Client: Which surface of the target, sporulation initiation phosphotransferase F from Pirellulales, does the binder cover?

Consultant: It covers one exposed helix and the neighboring loops, where hydrophobic side chains lie beside an acidic patch. All structures and binding effects here are computed, and would need experiments to confirm them.

Client: The target sequence is: MCDSLLIVDDDPDQLDILSRIFPRSDYHVVAVNHPRRALEAASSQQFQVALLDLSLPDMDGMELMQRLQRTQDSLQVIILSGYDYPSSNAKADGAFAVLTKPCSLALLKATVTRALERKVVVSMS

The starting design, a 65-residue minibinder, is: MSKKESEENVAVFMKMMERVAKRLKKRGLEEEFPEIVKELKEKGGKSEDFIFMFLQRARQILRRQ

Co-folded model of the target and the binder:
Amino acid sequence: MCDSLLIVDDDPDQLDILSRIFPRSDYHVVAVNHPRRALEAASSQQFQVALLDLSLPDMDGMELMQRLQRTQDSLQVIILSGYDYPSSNAKADGAFAVLTKPCSLALLKATVTRALERKVVVSMS
Amino acid sequence: MSKKESEENVAVFMKMMERVAKRLKKRGLEEEFPEIVKELKEKGGKSEDFIFMFLQRARQILRRQ
């Protein structure tokens, strides 16, 4: 069984890249371009990790995170920000991590792996 | 990732860079392309990392304009 990953970014090229770097042999990837579609996806299936662009149309990524976590309380959220966002504020709001763009592929992959390991520890309690 | 999958991804990513260059030119921002290349080359990295970071940086510029 593959881990499920939700990716939310309104840039179609960014969604395509992210879907390619998390291969479907290892992940079940749902990539959407709008916060409403993310909420719809979360209403019909469970996710372990979400990658949310901070700057989305109609809703910022922090608000989207909070809405997603109300319905999926074990969801680990990684925020992708175009500016330095204080990580202490984001973690207090429920984010697993905040990555400032441009970020490397290696850092992004490592962060997703760490988020998946956090979910396993929680579920054992 | 297999060598074949990596080569296919690089080809796709290069086409994405071409589209971004056209978008920058259409917006009168073509000079940003070489500036991003210079910025990221000074940081080093592999081709996939370079392209991934390039696309992120270029989108930031396009969104601000």
């Amino acid at each position: 069984m593959c881990d499920s990953l939700l990716i939310v970014d309104d840039d179609p090229d960014q969604l395509d890249i992210l879907s390619r770097i998390f291969p479907r042999s290892d992940y079940h990837v749902v990539a959407v371009n709008h916060p409403r579609r993310a909420l719809e996806a979360a209403s019909s299936q469970q996710f372990q990790v979400a990658l949310l662009d901070l700057s989305l149309p109609d809703m910022d990524g922090m608000e989207l995170m909070q809405r997603l976590q109300r319905t999926q309380d074990s969801l680990q959220v990684i925020i992708l920000s175009g500016y330095d966002y204080p990580s202490s504020n984001a973690k207090a709001d429920g984010a697993f991590a905040v990555l400032t763009k441009p970020c490397s592929l290696a850092l992004l992959k490592a962060t997703v792996t760490r988020a998946l390991e956090r979910k396993v520890v929680v579920s054992m309690s | 990732m297999s060598k074949k999958e990596s080569e296919e991804n690089v080809a796709v990513f290069m086409k994405m860079m071409e589209r971004v260059a056209k978008r920058l030119k259409k917006r009168g921002l073509e000079e940003e392309f070489p500036e991003i290349v210079k910025e990221l080359k000074e940081k080093g990295g592999k081709s996939e990392d370079f392209i991934f970071m390039f696309l992120q940086r270029a989108r930031q510029i396009l969104r601000r304009q």

What happens with R to F at position 19, in the binder's first helix?

Consultant: R19 forms a salt bridge with target D13. The change is predicted to destabilize the complex greatly, and no reliable binding pose emerges. A bulky, nonpolar ring probably suits that acidic neighbor poorly.

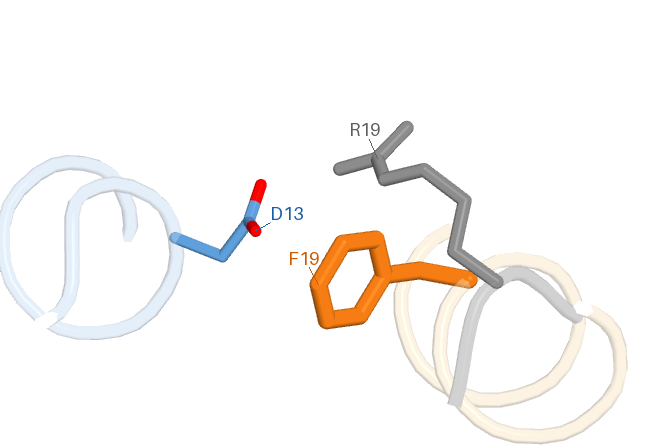
R to F at position 19 near target D13, with the old side chain gray, the new one orange and target residues blue. Here and below, any dashes link polar atoms that lie close in one sampled model; the text goes by what most predictions agree on, which may be fewer bonds.

Client: What about R to A at position 19, plus F to Y at 52, R to H at 59 and R to W at 63 in the third helix?

Consultant: Besides R19's bridge, this involves F52, which sits against target I17, L18, C103, S104, L105 and L108. R59 pairs with target D10 and D11, and R63 with target D10 and D53. Predicted binding is about the same, so the starting design remains the current lead. Y52 keeps the packing, H59 hydrogen bonds to target D11, and A19 and W63 make no lasting contact. The bridge from position 19 thus seems dispensable here, pointing to the ring itself as the earlier problem.

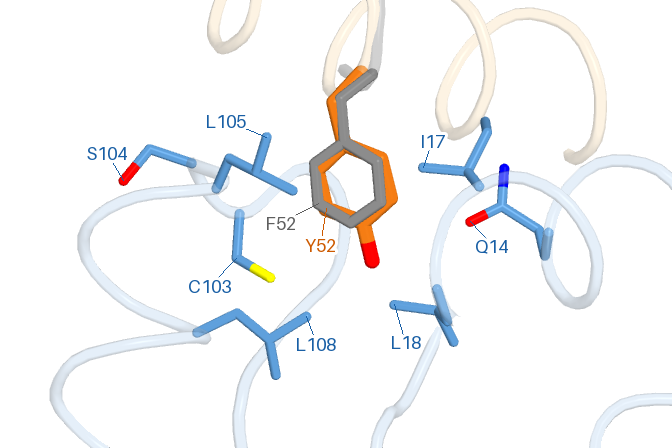
F to Y at position 52, among target I17, L18, L105 and L108.

Client: And M to L at position 53, Q to L at 56, R to K at 59 and R to T at 63?

Consultant: M53 lies along target P102 to S104. Q56 touches target K101 and P102 and hydrogen bonds to the C103 backbone, while both arginines face the acidic patch. This design ranks far lower, with no dependable pose. Leucine cannot make glutamine's hydrogen bond, which may matter, but no change is isolated.

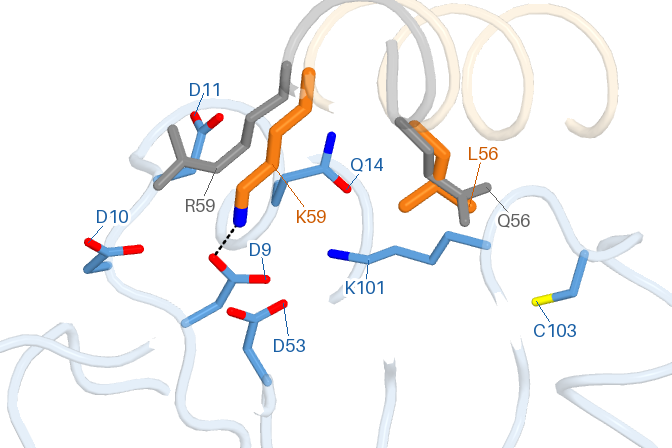
R to K at position 59 and Q to L at 56, near target D10, D11, K101 and C103.

Client: Suppose we take M to K at position 1, F to M at 52 and Q to I at 56?

Consultant: M1 has no regular contact, F52 covers the hydrophobic patch, and Q56 bonds to the target backbone. Predicted affinity decreases sharply, and the binder's placement becomes uncertain. Again a nonpolar residue replaces Q56, a plausible cause, though the methionine could contribute.

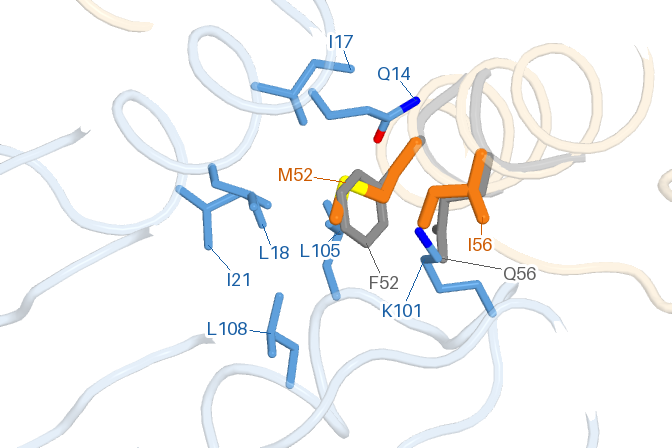
F to M at position 52 and Q to I at 56, near target I17, L18, K101 and L105.

Client: How about V to N at position 12, F to A at 13, F to Q at 52 and R to M at 59?

Consultant: V12 rests on target R20, F13 and F52 share target I17, and R59 pairs with the aspartates. Predicted binding is much weaker, without a trustworthy pose. Stripping so much nonpolar surface probably leaves the hydrophobic patch poorly covered.

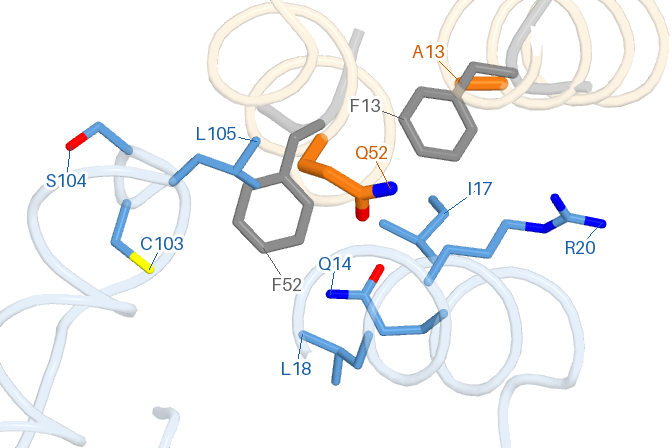
F to Q at position 52 and F to A at 13, laid onto the earlier design's pose near target I17, L18, R20 and L105.

Client: What comes of M to I at position 16, F to Y at 33, K to S at 46 and L to Y at 55?

Consultant: M16, in the first helix, contacts target D13, D16 and I17, and L55, in the third, only I17. F33 in the second helix and K46 in a loop make no sustained contact. The modelled interface improves, and this becomes the current lead. Y55 hydrogen bonds to target D11 and lies against D13, Q14 and I17, while I16 keeps target D13 and I17. Binder F13 also reaches target R20, and binder R57 reaches target P102. Tyrosine's ring and hydroxyl plausibly suit this border between nonpolar and acidic surface, but the credit belongs to the set.

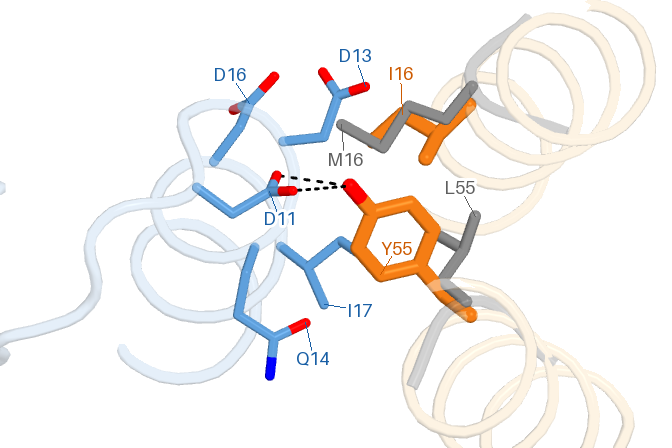
L to Y at position 55 and M to I at 16, beside target D11, D13, Q14, D16 and I17.

Client: And N to H at position 9?

Consultant: N9, in the first helix, leans on target R20. Predicted affinity decreases, so the current lead stays. H9 still touches that arginine, but binder F13 no longer does, suggesting the larger side chain disturbs the packing around it.

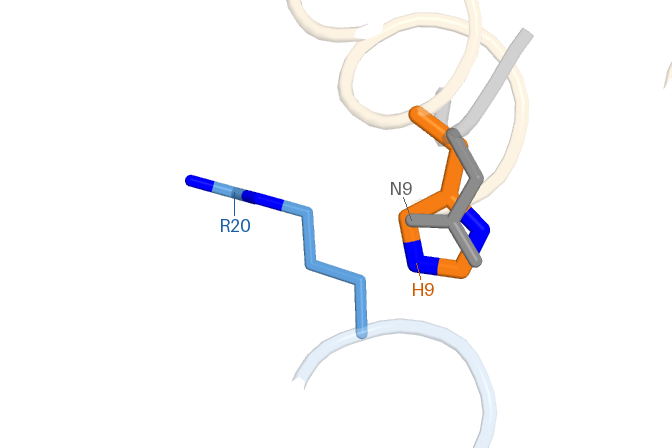
N to H at position 9, beside target R20.

Client: What does D to G at position 49 do?

Consultant: D49, in the third helix, touches target L105 and hydrogen bonds to the backbone of L105 and A106. The change is predicted to stabilize the complex substantially and is carried forward. G49 only grazes target L105. The contacts don't explain the gain; perhaps burying a carboxylate beside leucine costs more than its hydrogen bonds repay.

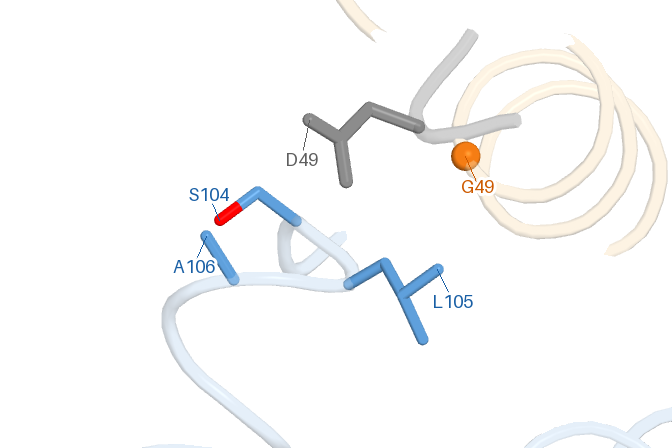
D to G at position 49, near target S104, L105 and A106.

Client: What if we combine F to I at position 13, I to Y at 16, F to M at 52 and Y to W at 55?

Consultant: All four original residues touch target I17, and Y55 also bonds to target D11. The modelled interface deteriorates severely, leaving no convincing pose. Reshaping every one of them probably spoils their joint fit, and tryptophan lacks tyrosine's hydroxyl.

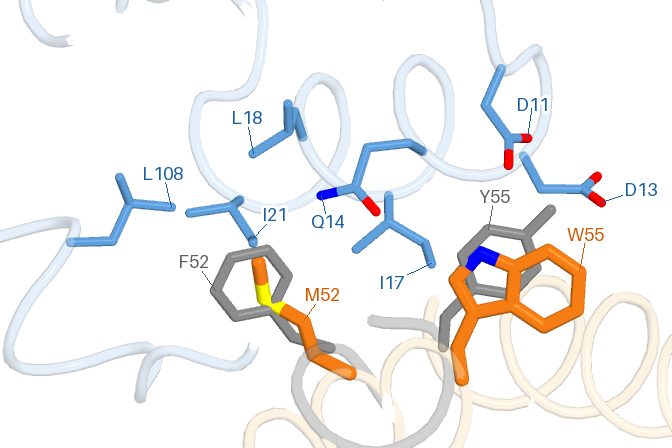
F to M at position 52 and Y to W at 55, near target D11, Q14, I17 and L18.

Client: How does R to H at position 59 fare alone?

Consultant: In the current lead, R59 forms salt bridges with target D9, D10, D11 and D53, but lies near the positive target K101. Predicted binding is stronger, and the change is kept. H59 makes a hydrogen bond to target D11, while binder E48 and I51 gain contact with target I21 and I17. A less far-reaching side chain may let the helix settle better, despite the lost bridges.

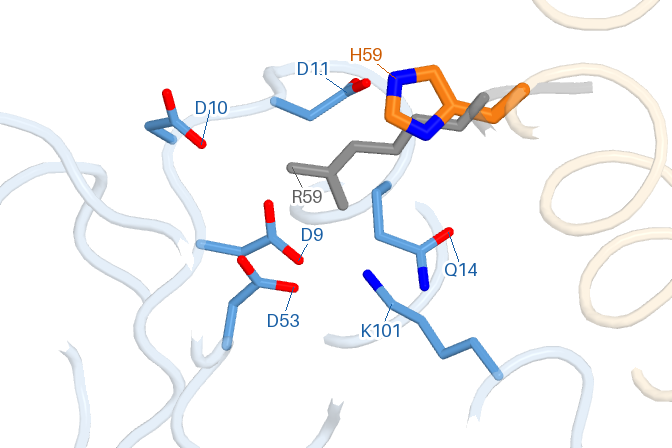
R to H at position 59, among target D9, D10, D11, D53 and K101.

Client: And I to A at position 61?

Consultant: I61 is in the third helix and has no stable target contact. The design ranks much lower. A61 makes none either, but those contacts from binder E48 and I51 disappear. The isoleucine probably supports the binder's own fold, holding the helix in position.

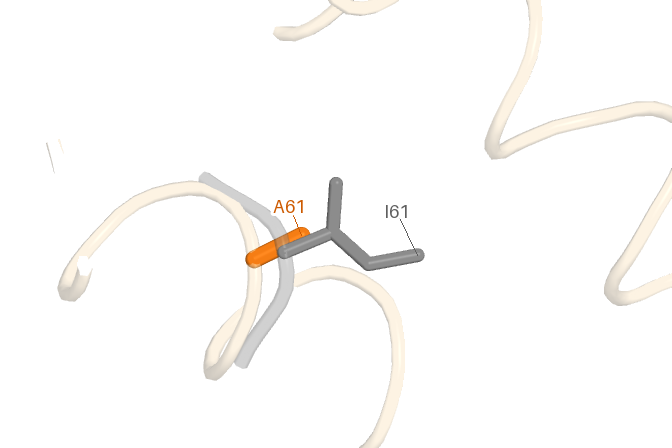
I to A at position 61, with no target residue close enough to draw.

Client: What about F to L at position 52?

Consultant: F52 still spans target I17, L18, C103 to L105, and L108. Predicted affinity is essentially unchanged, and the current lead stands. L52 touches only target I17 and L105, so covering those may be enough.

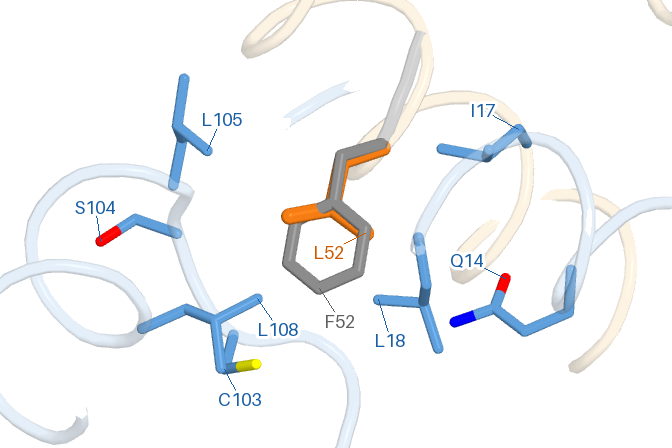
F to L at position 52, near target I17, L18, L105 and L108.

Client: Take M to R at position 1, E to A at 5, E to G at 8 and F to I at 13. What follows?

Consultant: M1 now touches target P23. In the first helix, E5 forms a salt bridge and a backbone hydrogen bond with target R24, E8 brushes target R20, and F13 contacts target I17 and R20. Together the changes are predicted to destabilize the complex markedly. R1, A5 and I13 all lose steady contact, and binder N9 loses a hydrogen bond to the target R20 backbone. The first helix appears to loosen, though no single change can be blamed.

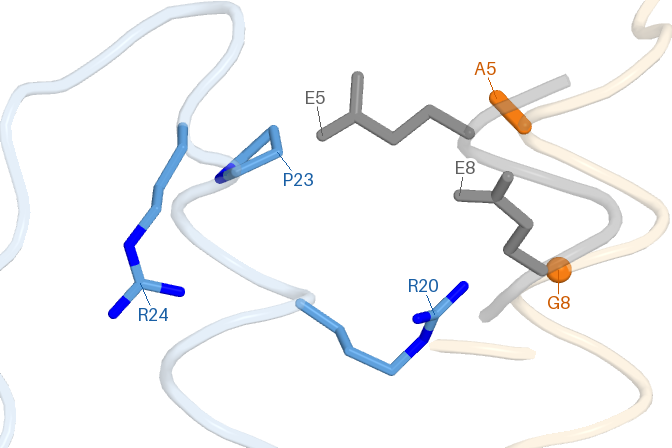
E to A at position 5 and E to G at 8, near target R20, P23 and R24.

Client: And G to L at position 45, F to L at 52 and M to E at 53?

Consultant: G45 is a loop residue without persistent contact, F52 covers the hydrophobic patch, and M53 runs along target P102 to S104. Predicted affinity increases, making this the current lead. L52 meets target I17 and L105, E53 meets only target S104, and L45 stays out of contact. Since L52 alone is neutral, the gain probably involves the other changes, but the contacts don't reveal how.

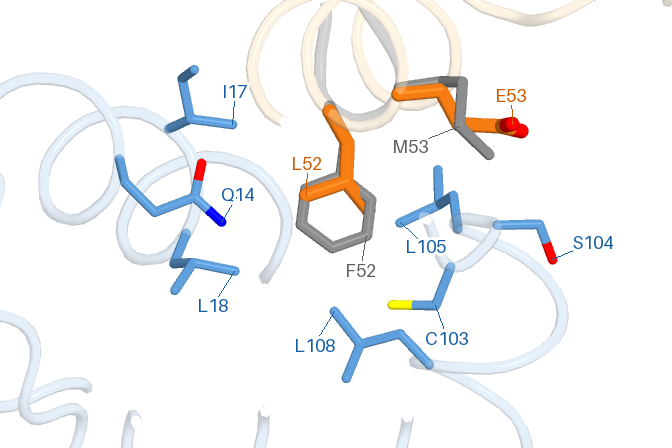
F to L at position 52 and M to E at 53, near target I17, C103, S104 and L105.

Client: What happens with H to K at position 59?

Consultant: H59 hydrogen bonds to target D11. The design ranks about level, so histidine stays. K59 forms a salt bridge with the same aspartate. Positive charge therefore seems acceptable, and arginine's drawback may be its bulk or reach.

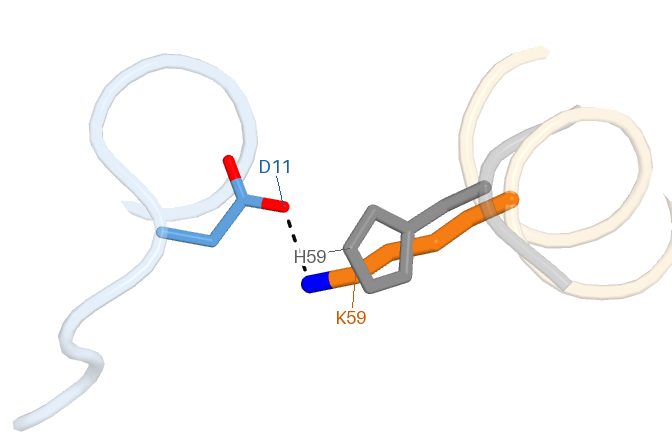
H to K at position 59, beside target D11.

Client: And V to A at position 12, G to A at 49 and H to K at 59 together?

Consultant: V12 touches target R20, G49 skims target L105, and H59 bonds to target D11. Predicted binding holds roughly steady, and none is adopted. A12 keeps its contact, A49 rests on target L105, and K59 bridges to target D11, although binder F13 loses target I17. Small side chains appear sufficient at 12 and 49.

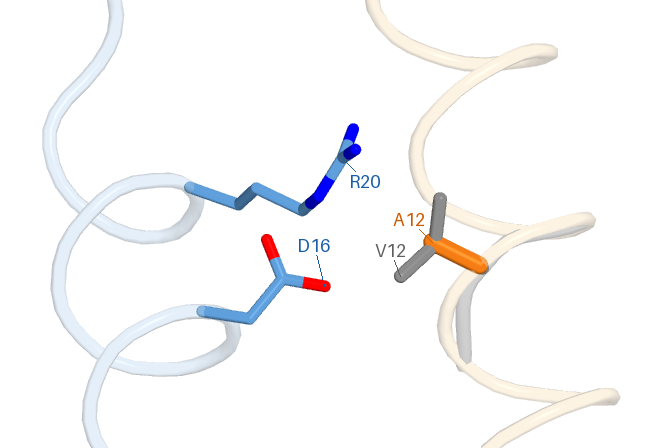
V to A at position 12, near target D16 and R20.

Client: What about F to L at position 13?

Consultant: F13 lies against both target I17 and R20. Predicted binding is far weaker. L13 keeps the isoleucine but loses the arginine. A flat aromatic ring probably spans the two better, consistent with the low ranking of the designs carrying alanine or isoleucine here.

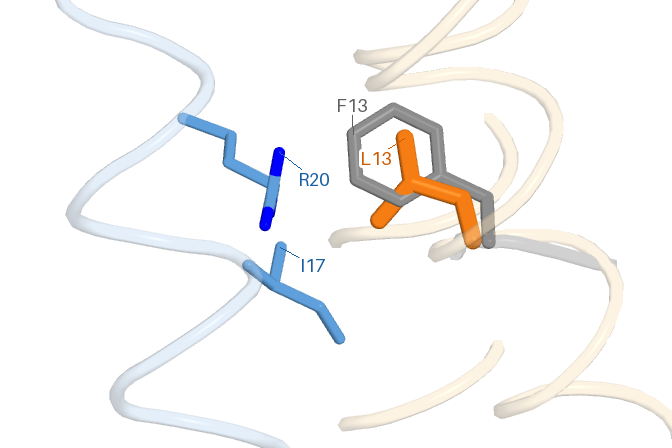
F to L at position 13, beside target I17 and R20.

Client: And R to M at position 57?

Consultant: R57, in the third helix, rests on target P102. The modelled interface is about as good, so the current lead remains. M57 keeps that contact, and binder Q60 gains a hydrogen bond to the target G82 backbone. The proline apparently needs only a hydrocarbon stretch beside it, which both residues supply.

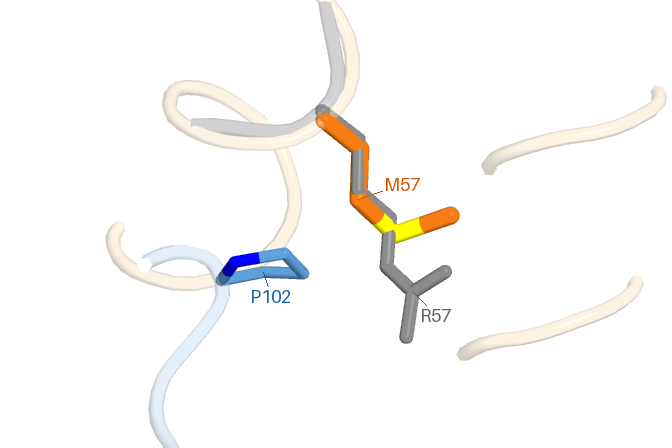
R to M at position 57, beside target P102.

Client: How about M to L at position 14?

Consultant: M14, in the first helix, has no consistent target contact. Predicted affinity hardly moves, and the change is not kept. L14 makes no contact either, and is probably an equivalent hydrophobic filler.

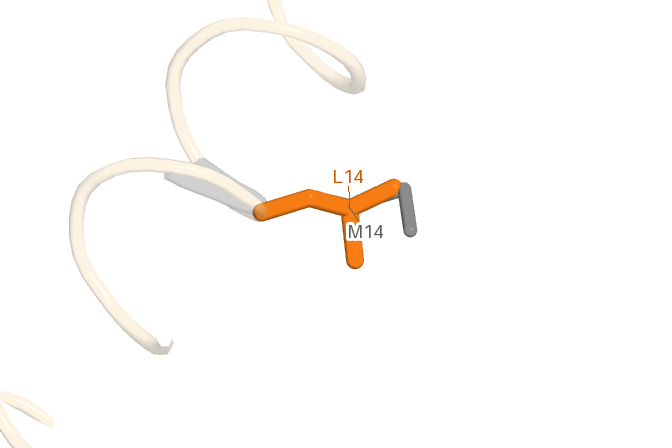
M to L at position 14, with no target residue close enough to draw.

Client: Which design is best overall?

Consultant: The one that adds L45, L52 and E53 to the earlier I16, Y33, S46, Y55, G49 and H59. It ranks far higher than the start, with a confidently predicted interface.

Its sequence is: MSKKESEENVAVFMKIMERVAKRLKKRGLEEEYPEIVKELKEKGLSSEGFILEFYQRAHQILRRQ

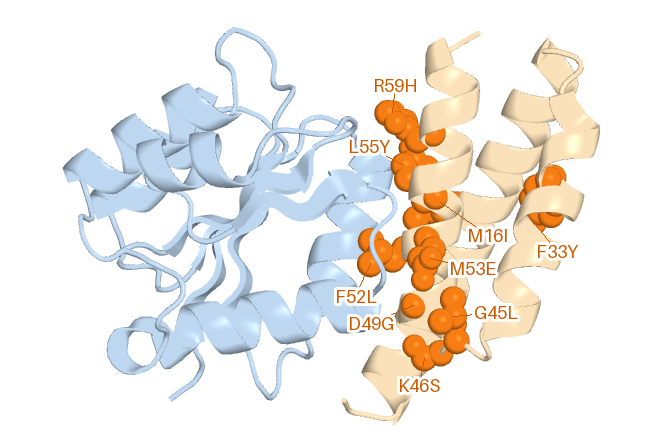
The final complex, with the target pale blue, the binder pale orange and side chains that differ from the start as orange spheres.

Client: So what does this target want from a binder?

Consultant: The predictions favor hydrophobic cover over target I17 and L105, from binder F13, I16, I51 and leucine or phenylalanine at 52. They favor an aromatic ring at 13 that also reaches target R20, and glycine or alanine rather than aspartate at 49. At target D11, they favor histidine or lysine over arginine at 59, with tyrosine at 55 as a likely partner. Binder Q56, bonded to the target C103 backbone, and binder E5, paired with target R24, look worth keeping, though both are only changed in groups. The predictions argue against phenylalanine at 19, histidine at 9, leucine at 13, and trimming binder I61 to alanine, even though it lies outside the interface.